Interviewer: The target is a thioredoxin family protein from Ignavibacteriota: MNDIITKGISNGISYEAYRELIDTLLAEGKATGLDQSEKRVADTRLNVARMRRNDKTIGILDEVQETLSSIDRPQTWLIITEGWCGDSSQVIPVINRMAEVNPAISLKHVMRDENDDLMNLFLTNEAKSIPKIIVIDEESKEVIGTWGPRPAELQAKAIARKNDPNPISSHDFAIQTQQWYNADKGVSIQKEFIEVVKDRVESV

The starting nanobody, numbered sequentially, is: QVQLQESGGGLVQAGGSLRLSCAASGSISQIVAMTWYRQAPGKQREWVATMMNLGGTLYASSVEGRFTLSRDNAKNTVYLQMNSLKPEDTAVYYCNLLTNDGKYWGQGTQVTVSS

The two are predicted to dock like this:
Amino acid sequence: MNDIITKGISNGISYEAYRELIDTLLAEGKATGLDQSEKRVADTRLNVARMRRNDKTIGILDEVQETLSSIDRPQTWLIITEGWCGDSSQVIPVINRMAEVNPAISLKHVMRDENDDLMNLFLTNEAKSIPKIIVIDEESKEVIGTWGPRPAELQAKAIARKNDPNPISSHDFAIQTQQWYNADKGVSIQKEFIEVVKDRVESV
Amino acid sequence: QVQLQESGGGLVQAGGSLRLSCAASGSISQIVAMTWYRQAPGKQREWVATMMNLGGTLYASSVEGRFTLSRDNAKNTVYLQMNSLKPEDTAVYYCNLLTNDGKYWGQGTQVTVSS
Repeated sequence: MNDIITKGISNGISYEAYRELIDTLLAEGKATGLDQSEKRVADTRLNVARMRRNDKTIGILDEVQETLSSIDRPQTWLIITEGWCGDSSQVIPVINRMAEVNPAISLKHVMRDENDDLMNLFLTNEAKSIPKIIVIDEESKEVIGTWGPRPAELQAKAIARKNDPNPISSHDFAIQTQQWYNADKGVSIQKEFIEVVKDRVESV
Repeated sequence: QVQLQESGGGLVQAGGSLRLSCAASGSISQIVAMTWYRQAPGKQREWVATMMNLGGTLYASSVEGRFTLSRDNAKNTVYLQMNSLKPEDTAVYYCNLLTNDGKYWGQGTQVTVSS
């Protein structure tokens, strides 16, 4: 397994520690990462509220819970993230709820700005997009899949906006993105991510 | 199971320097961050500085440029070099260790800066 990935796993922190780091820094007017602008701090504050709500309200679909429970091989789910990332605030609580279903799953988080080498191995369309989830089989030490930064429908909207000669503002797009997540209620995240992580009969 | 020991406090004249140490021992899980707080008599505990596990540092505006974090990973020890000390820096200084399984506090070390 790549030494960069091994280092990322060993430095990875739990969901509880990730949340506590964010809360500790935010209480002092700070964000995770290199950019300590008022905007990043404000975005982090919104994200804490979003994650608190998602922790209370996200339910796991019955078919997803059954599939997760059937996973026999230990896996590590390594997430590249930052506290200011709006997509992370919607995605990560769902992934955490999924990971809680099966003790064979180990969920870990690393900060993008402290792990630039890892981020460069897992680009999305040549960009350092987060959240990015790397799924590692613990027995074989192989990456068995990745997911991120967004559900496919939402990613298609982001690409369409990028290619629009007269796009809506980044601010308005961020609002629409969060509204989309709130309406989806974590369903698309679950349906997509379960296909990455479920046990497979050796296909080839 | 984790013990934190601060040291290096004392009495110093304004403009002087001190170096605080926070040494962690015991069964330490994955370290997330080590943070210095301070508390002056009659005041709320105030954040001073945080060192993240991979070396990133953040400082309160009141100490930035005067205080510097460093560490010795072999000893699980974080240092706070405090330069250009002011009477307003007088406080008990506490270190806090955030790990994957919880937060841990030291007992504190007194820093007194005379005018």

Designer: All structures here are computer models, and the binding effects are predicted from them rather than measured.

Interviewer: What does L98→K + N100→D do in the nanobody's CDR3?

Designer: The variant is far less likely to bind, by the model. L98 rests against the target's E20 and L21, while N100 touches its I13 and hydrogen-bonds to its S14 backbone. With both edits, no reliable pose emerges. Burying lysine's charge against leucine could be costly, but neither edit is isolated here.

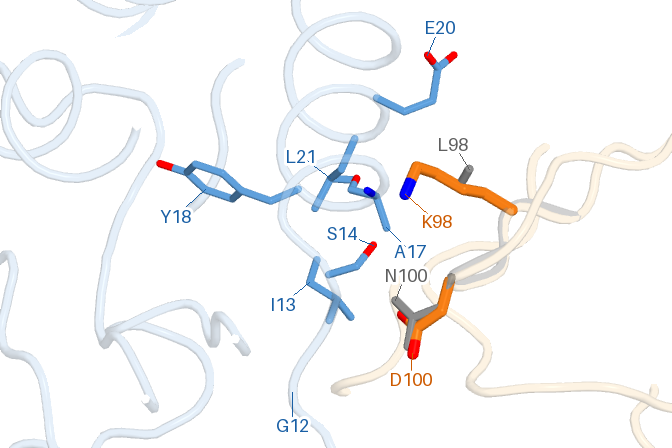
L98→K + N100→D, overlaid on the earlier pose near target I13, S14, E20 and L21, with old side chains gray, new ones orange and target residues blue. Here and below, any dashes link polar atoms that lie close in one sampled model; the description keeps to bonds found in a majority of the models.

Interviewer: What about L54→F in CDR2?

Designer: Predicted binding is essentially unchanged. Leucine lies against the target's E114, whereas phenylalanine meets its K7 and N11, apparently an even trade. The starting design remains the baseline.

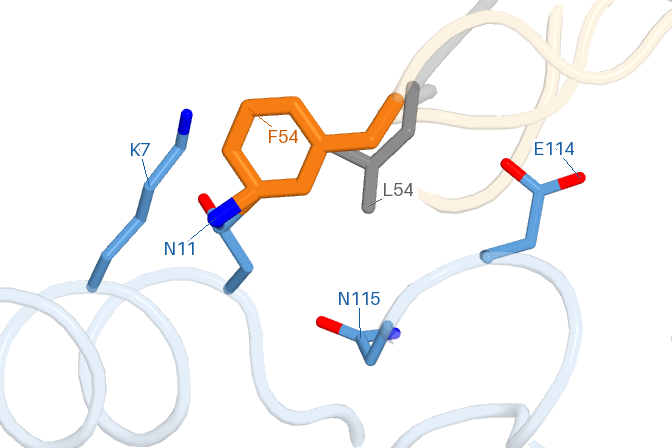
L54→F with target K7, N11 and E114.

Interviewer: And A33→P in CDR1?

Designer: Predicted binding falls sharply. Alanine only grazes the target's L21, and the proline variant has no dependable pose. Proline restricts the backbone and removes its amide hydrogen, so it may distort the binding surface.

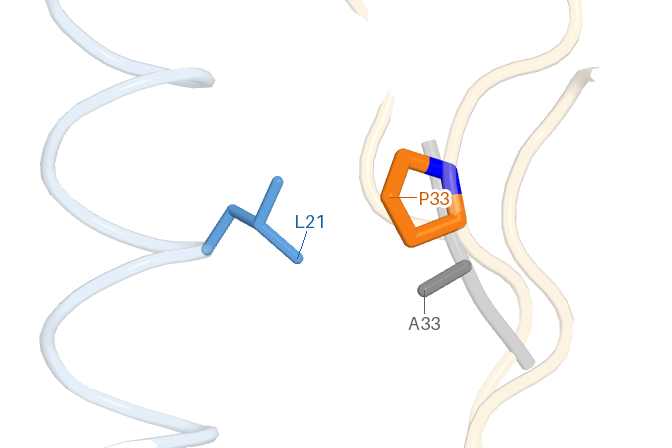
A33→P beside target L21.

Interviewer: How does G56→I in CDR2 fare?

Designer: It is predicted to bind more tightly and becomes the baseline. Glycine hardly reaches the target's E114, but isoleucine nestles against its G33, L34, D113 and E114, probably filling unused space. The nanobody's M52 also gains contact with E114, and its L54 backbone gains a hydrogen bond to that residue.

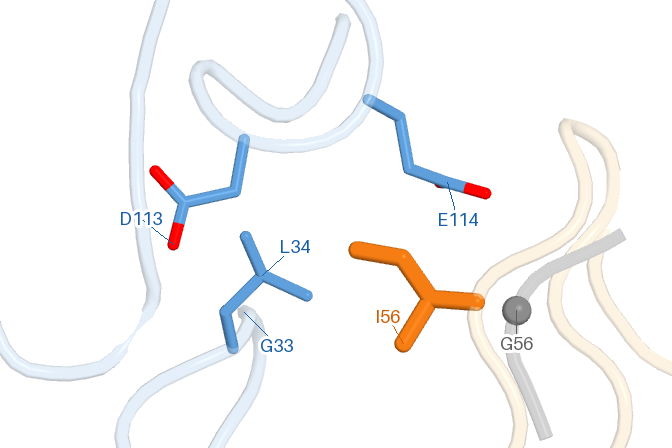
G56→I among target G33, L34, D113 and E114.

Interviewer: What happens with L54→N?

Designer: Predicted binding is greatly reduced. In the baseline, leucine touches the target's N11 and E114 and bonds to E114 through its own backbone. Asparagine still touches E114 and bonds to that residue's backbone, but the earlier bond and the N11 contact disappear. The nanobody's I56 also loses target G33. A short polar side chain may support this loop poorly.

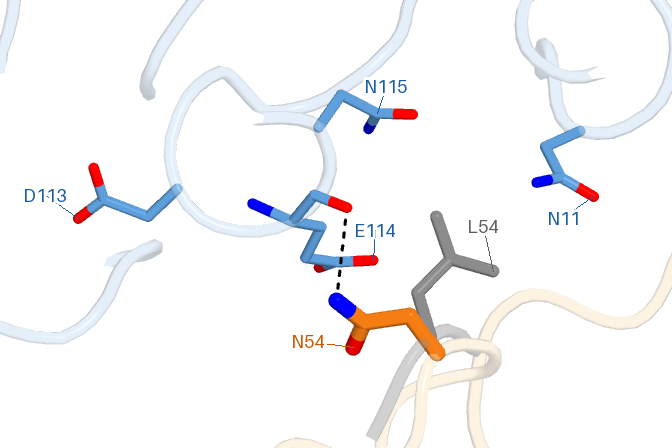
L54→N near target N11 and E114.

Interviewer: Take V32→F + M52→R, in CDR1 and CDR2.

Designer: By the model, this variant is much less likely to bind. V32 sits against the target's I13 and L21, and M52 against its L21 and E114. The variant has no convincing placement. A large ring or a charge could disrupt that hydrophobic patch, though I can't separate their effects.

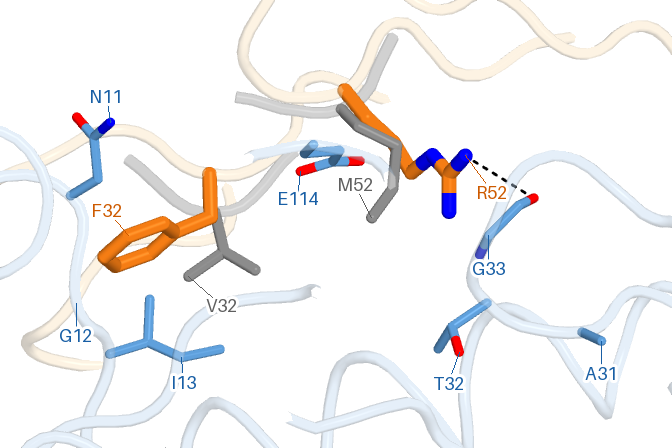
V32→F + M52→R near target I13 and E114.

Interviewer: What does N53→Q do in CDR2?

Designer: Predicted binding is improved, so the edit joins the baseline. Asparagine only brushes the target's N11 and E114. Glutamine, one carbon longer, lies against N11 and hydrogen-bonds to its backbone, suggesting that reach matters. Meanwhile, the nanobody's M52 exchanges target E114 for L25.

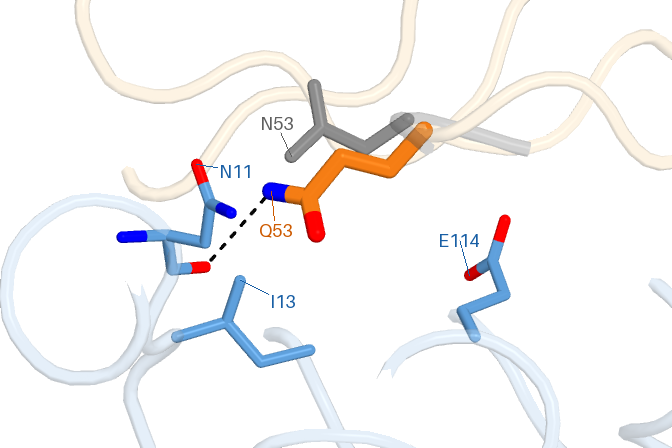
N53→Q with target N11, I13 and E114.

Interviewer: And M52→N + L54→N + N100→Q?

Designer: The variant is predicted to bind far more weakly. In the baseline, M52 covers the target's L21 and L25, L54 holds its E114, and N100 meets its I13 and S14. The model cannot settle on a pose after the edits. L54→N was already unfavorable alone, so this says little about the other two.

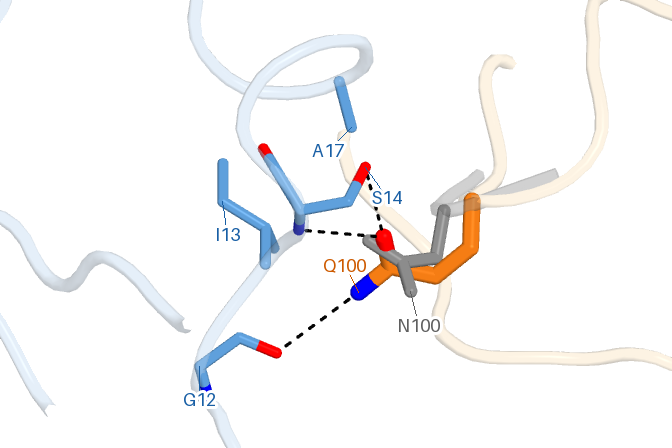
N100→Q, one of this variant's edits, near target I13 and S14.

Interviewer: How about A33→S + L58→Q?

Designer: Predicted binding stays about level, and the baseline stands. Serine grazes the target's L21 as alanine does. In CDR2, L58 touches the target's K30 and Q36; glutamine keeps K30, loses Q36 and hydrogen-bonds to the target's A31 backbone. The new bond may offset the lost packing.

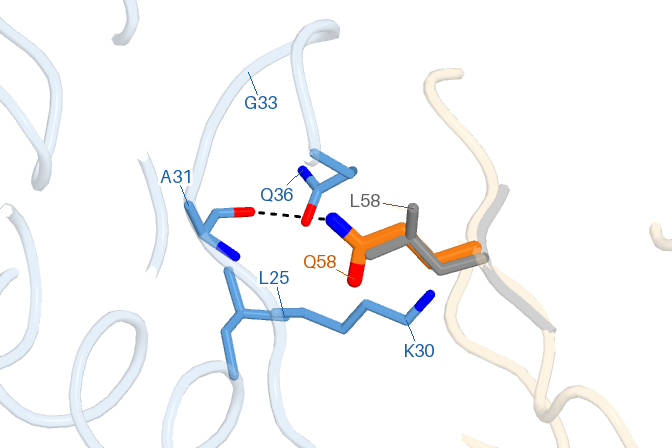
L58→Q beside target K30, A31 and Q36.

Interviewer: What comes of I31→F + L58→M + N100→D?

Designer: This variant is more likely to bind, by the model, and all three edits carry forward. Position 31 in CDR1 has no lasting target contact with either side chain. M58 keeps the target's K30 and swaps Q36 for the hydrophobic L25. D100 preserves asparagine's contacts with target I13 and the S14 backbone, adding a bond to S14's side chain, a natural partner for a carboxylate. No edit can take sole credit, but aspartate is tolerated here, which casts suspicion on L98→K in the earlier pair.

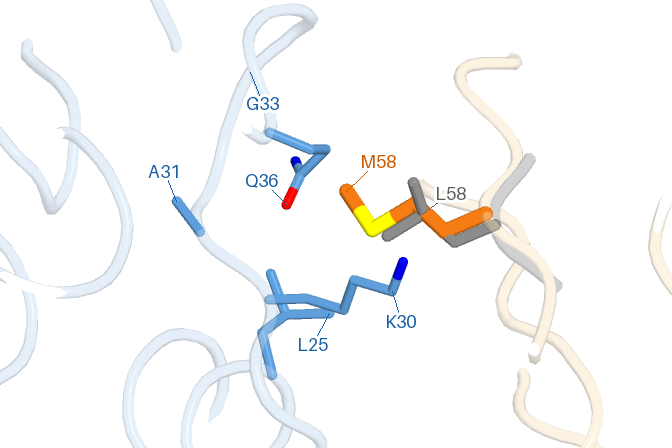
L58→M, one of this variant's edits, with target L25, K30 and Q36.

Interviewer: What about V32→I?

Designer: It is predicted to bind more weakly. Both side chains touch the target's I13 and L21, so the contacts don't explain the difference. The extra carbon may crowd a snug site.

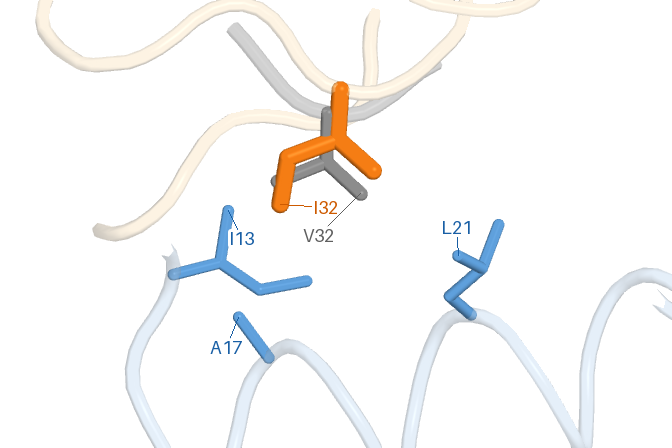
V32→I near target I13, A17 and L21.

Interviewer: And Q53→F?

Designer: Predicted binding drops steeply. Phenylalanine still touches the target's N11, but its ring cannot make glutamine's hydrogen bond to that backbone. The nanobody's G55 also loses its backbone bond to target E114, although M52 regains contact there. The lost bonds probably outweigh that gain.

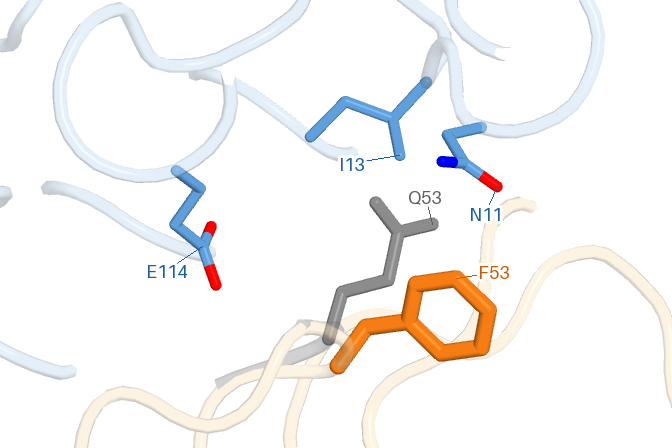
Q53→F with target N11, I13 and E114.

Interviewer: How does L54→R do?

Designer: There is no appreciable change in predicted binding, so leucine stays. Arginine retains leucine's packing and backbone bond with target E114. It adds hydrogen bonds to the target's E114 backbone and N115, plus a salt bridge to its D117. However, it presses against the target's K7, another positive charge. Elsewhere in the nanobody, M52 gains contact with E114, and a backbone bond to E114 shifts from G55 to Q53. Repulsion and the cost of immobilizing arginine may cancel the gains.

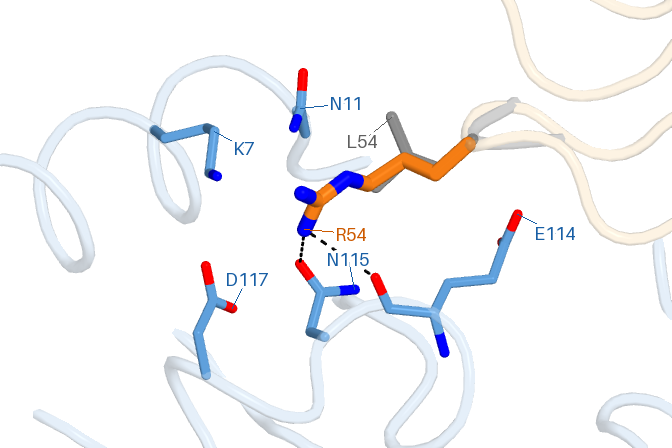
L54→R among target K7, E114, N115 and D117.

Interviewer: What of M52→H + K103→R?

Designer: The model makes this variant far less likely to bind. M52 lies on the target's L21 and L25, while K103 in CDR3 forms a salt bridge with its E20 and a hydrogen bond with its T24. No trustworthy pose remains after the edits. Arginine keeps the charge, so I suspect the rigid, polar histidine, but the pair cannot establish that.

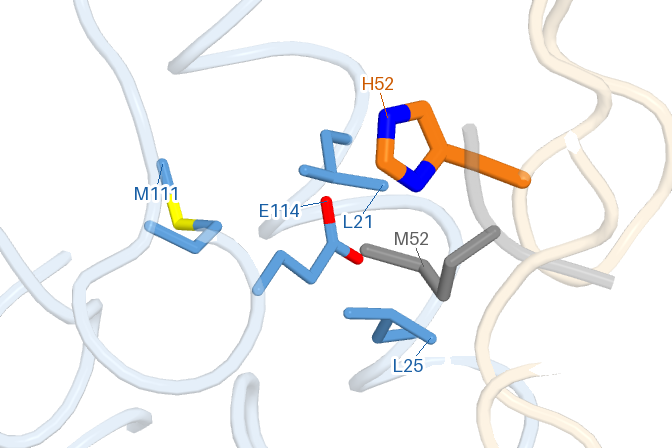
M52→H, one of this variant's edits, near target L21 and L25.

Interviewer: And G55→R + T99→D?

Designer: Predicted binding improves, and both edits enter the baseline. R55 keeps glycine's backbone bond to target E114 and adds one to the target's D113 backbone. A positive side chain plausibly suits this acidic stretch. D99 in CDR3, like threonine, only skims the target's A17. The nanobody's Q53 and I56 gain backbone bonds to E114, while its D100 shifts its packing from target I13 to S14. The visible gains cluster in CDR2, though neither edit is isolated.

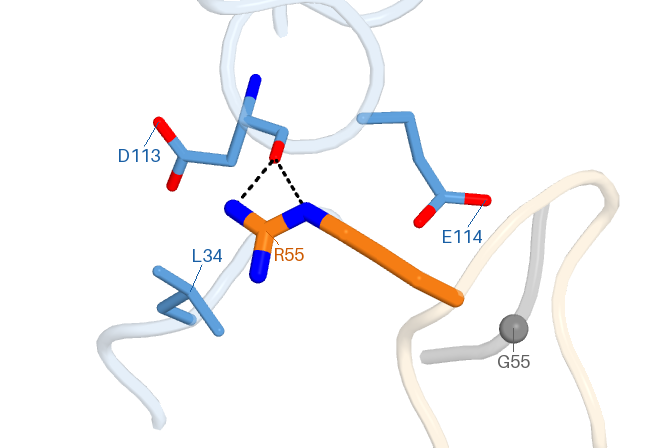
G55→R near target L34, D113 and E114.

Interviewer: Which design comes out best overall?

Designer: That variant, carrying I31→F + N53→Q + G55→R + G56→I + L58→M + T99→D + N100→D. It has a confidently modelled interface and is predicted to bind far more tightly than the start: QVQLQESGGGLVQAGGSLRLSCAASGSISQFVAMTWYRQAPGKQREWVATMMQLRITMYASSVEGRFTLSRDNAKNTVYLQMNSLKPEDTAVYYCNLLDDDGKYWGQGTQVTVSS

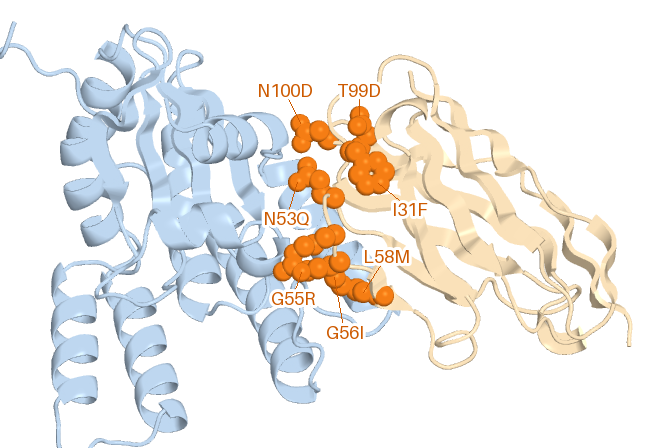
The final complex, with the target pale blue, the nanobody pale orange and side chains that differ from the start as orange spheres.

Interviewer: What does this target want from a binder?

Designer: The predictions favor hydrophobic side chains over the target's I13, L21 and L25, supplied by the nanobody's V32, M52, M58 and L98, with framework W47 against target E28 and K30.

In CDR2, they favor glutamine at 53 to reach the target's N11 backbone and isoleucine at 56 to fill the space by its L34. The backbone of nanobody residues 53 to 56 bonds to target E114, with R55 also reaching D113. Position 54 accepts leucine, phenylalanine or arginine. In CDR3, the best design pairs D100 with the target's S14 and K103 with its E20.

The predictions argue against extra bulk at nanobody position 32, proline at 33, phenylalanine at 53 and asparagine at 54. Polar or charged replacements for M52 and L98 also look risky, though they appear only alongside other edits.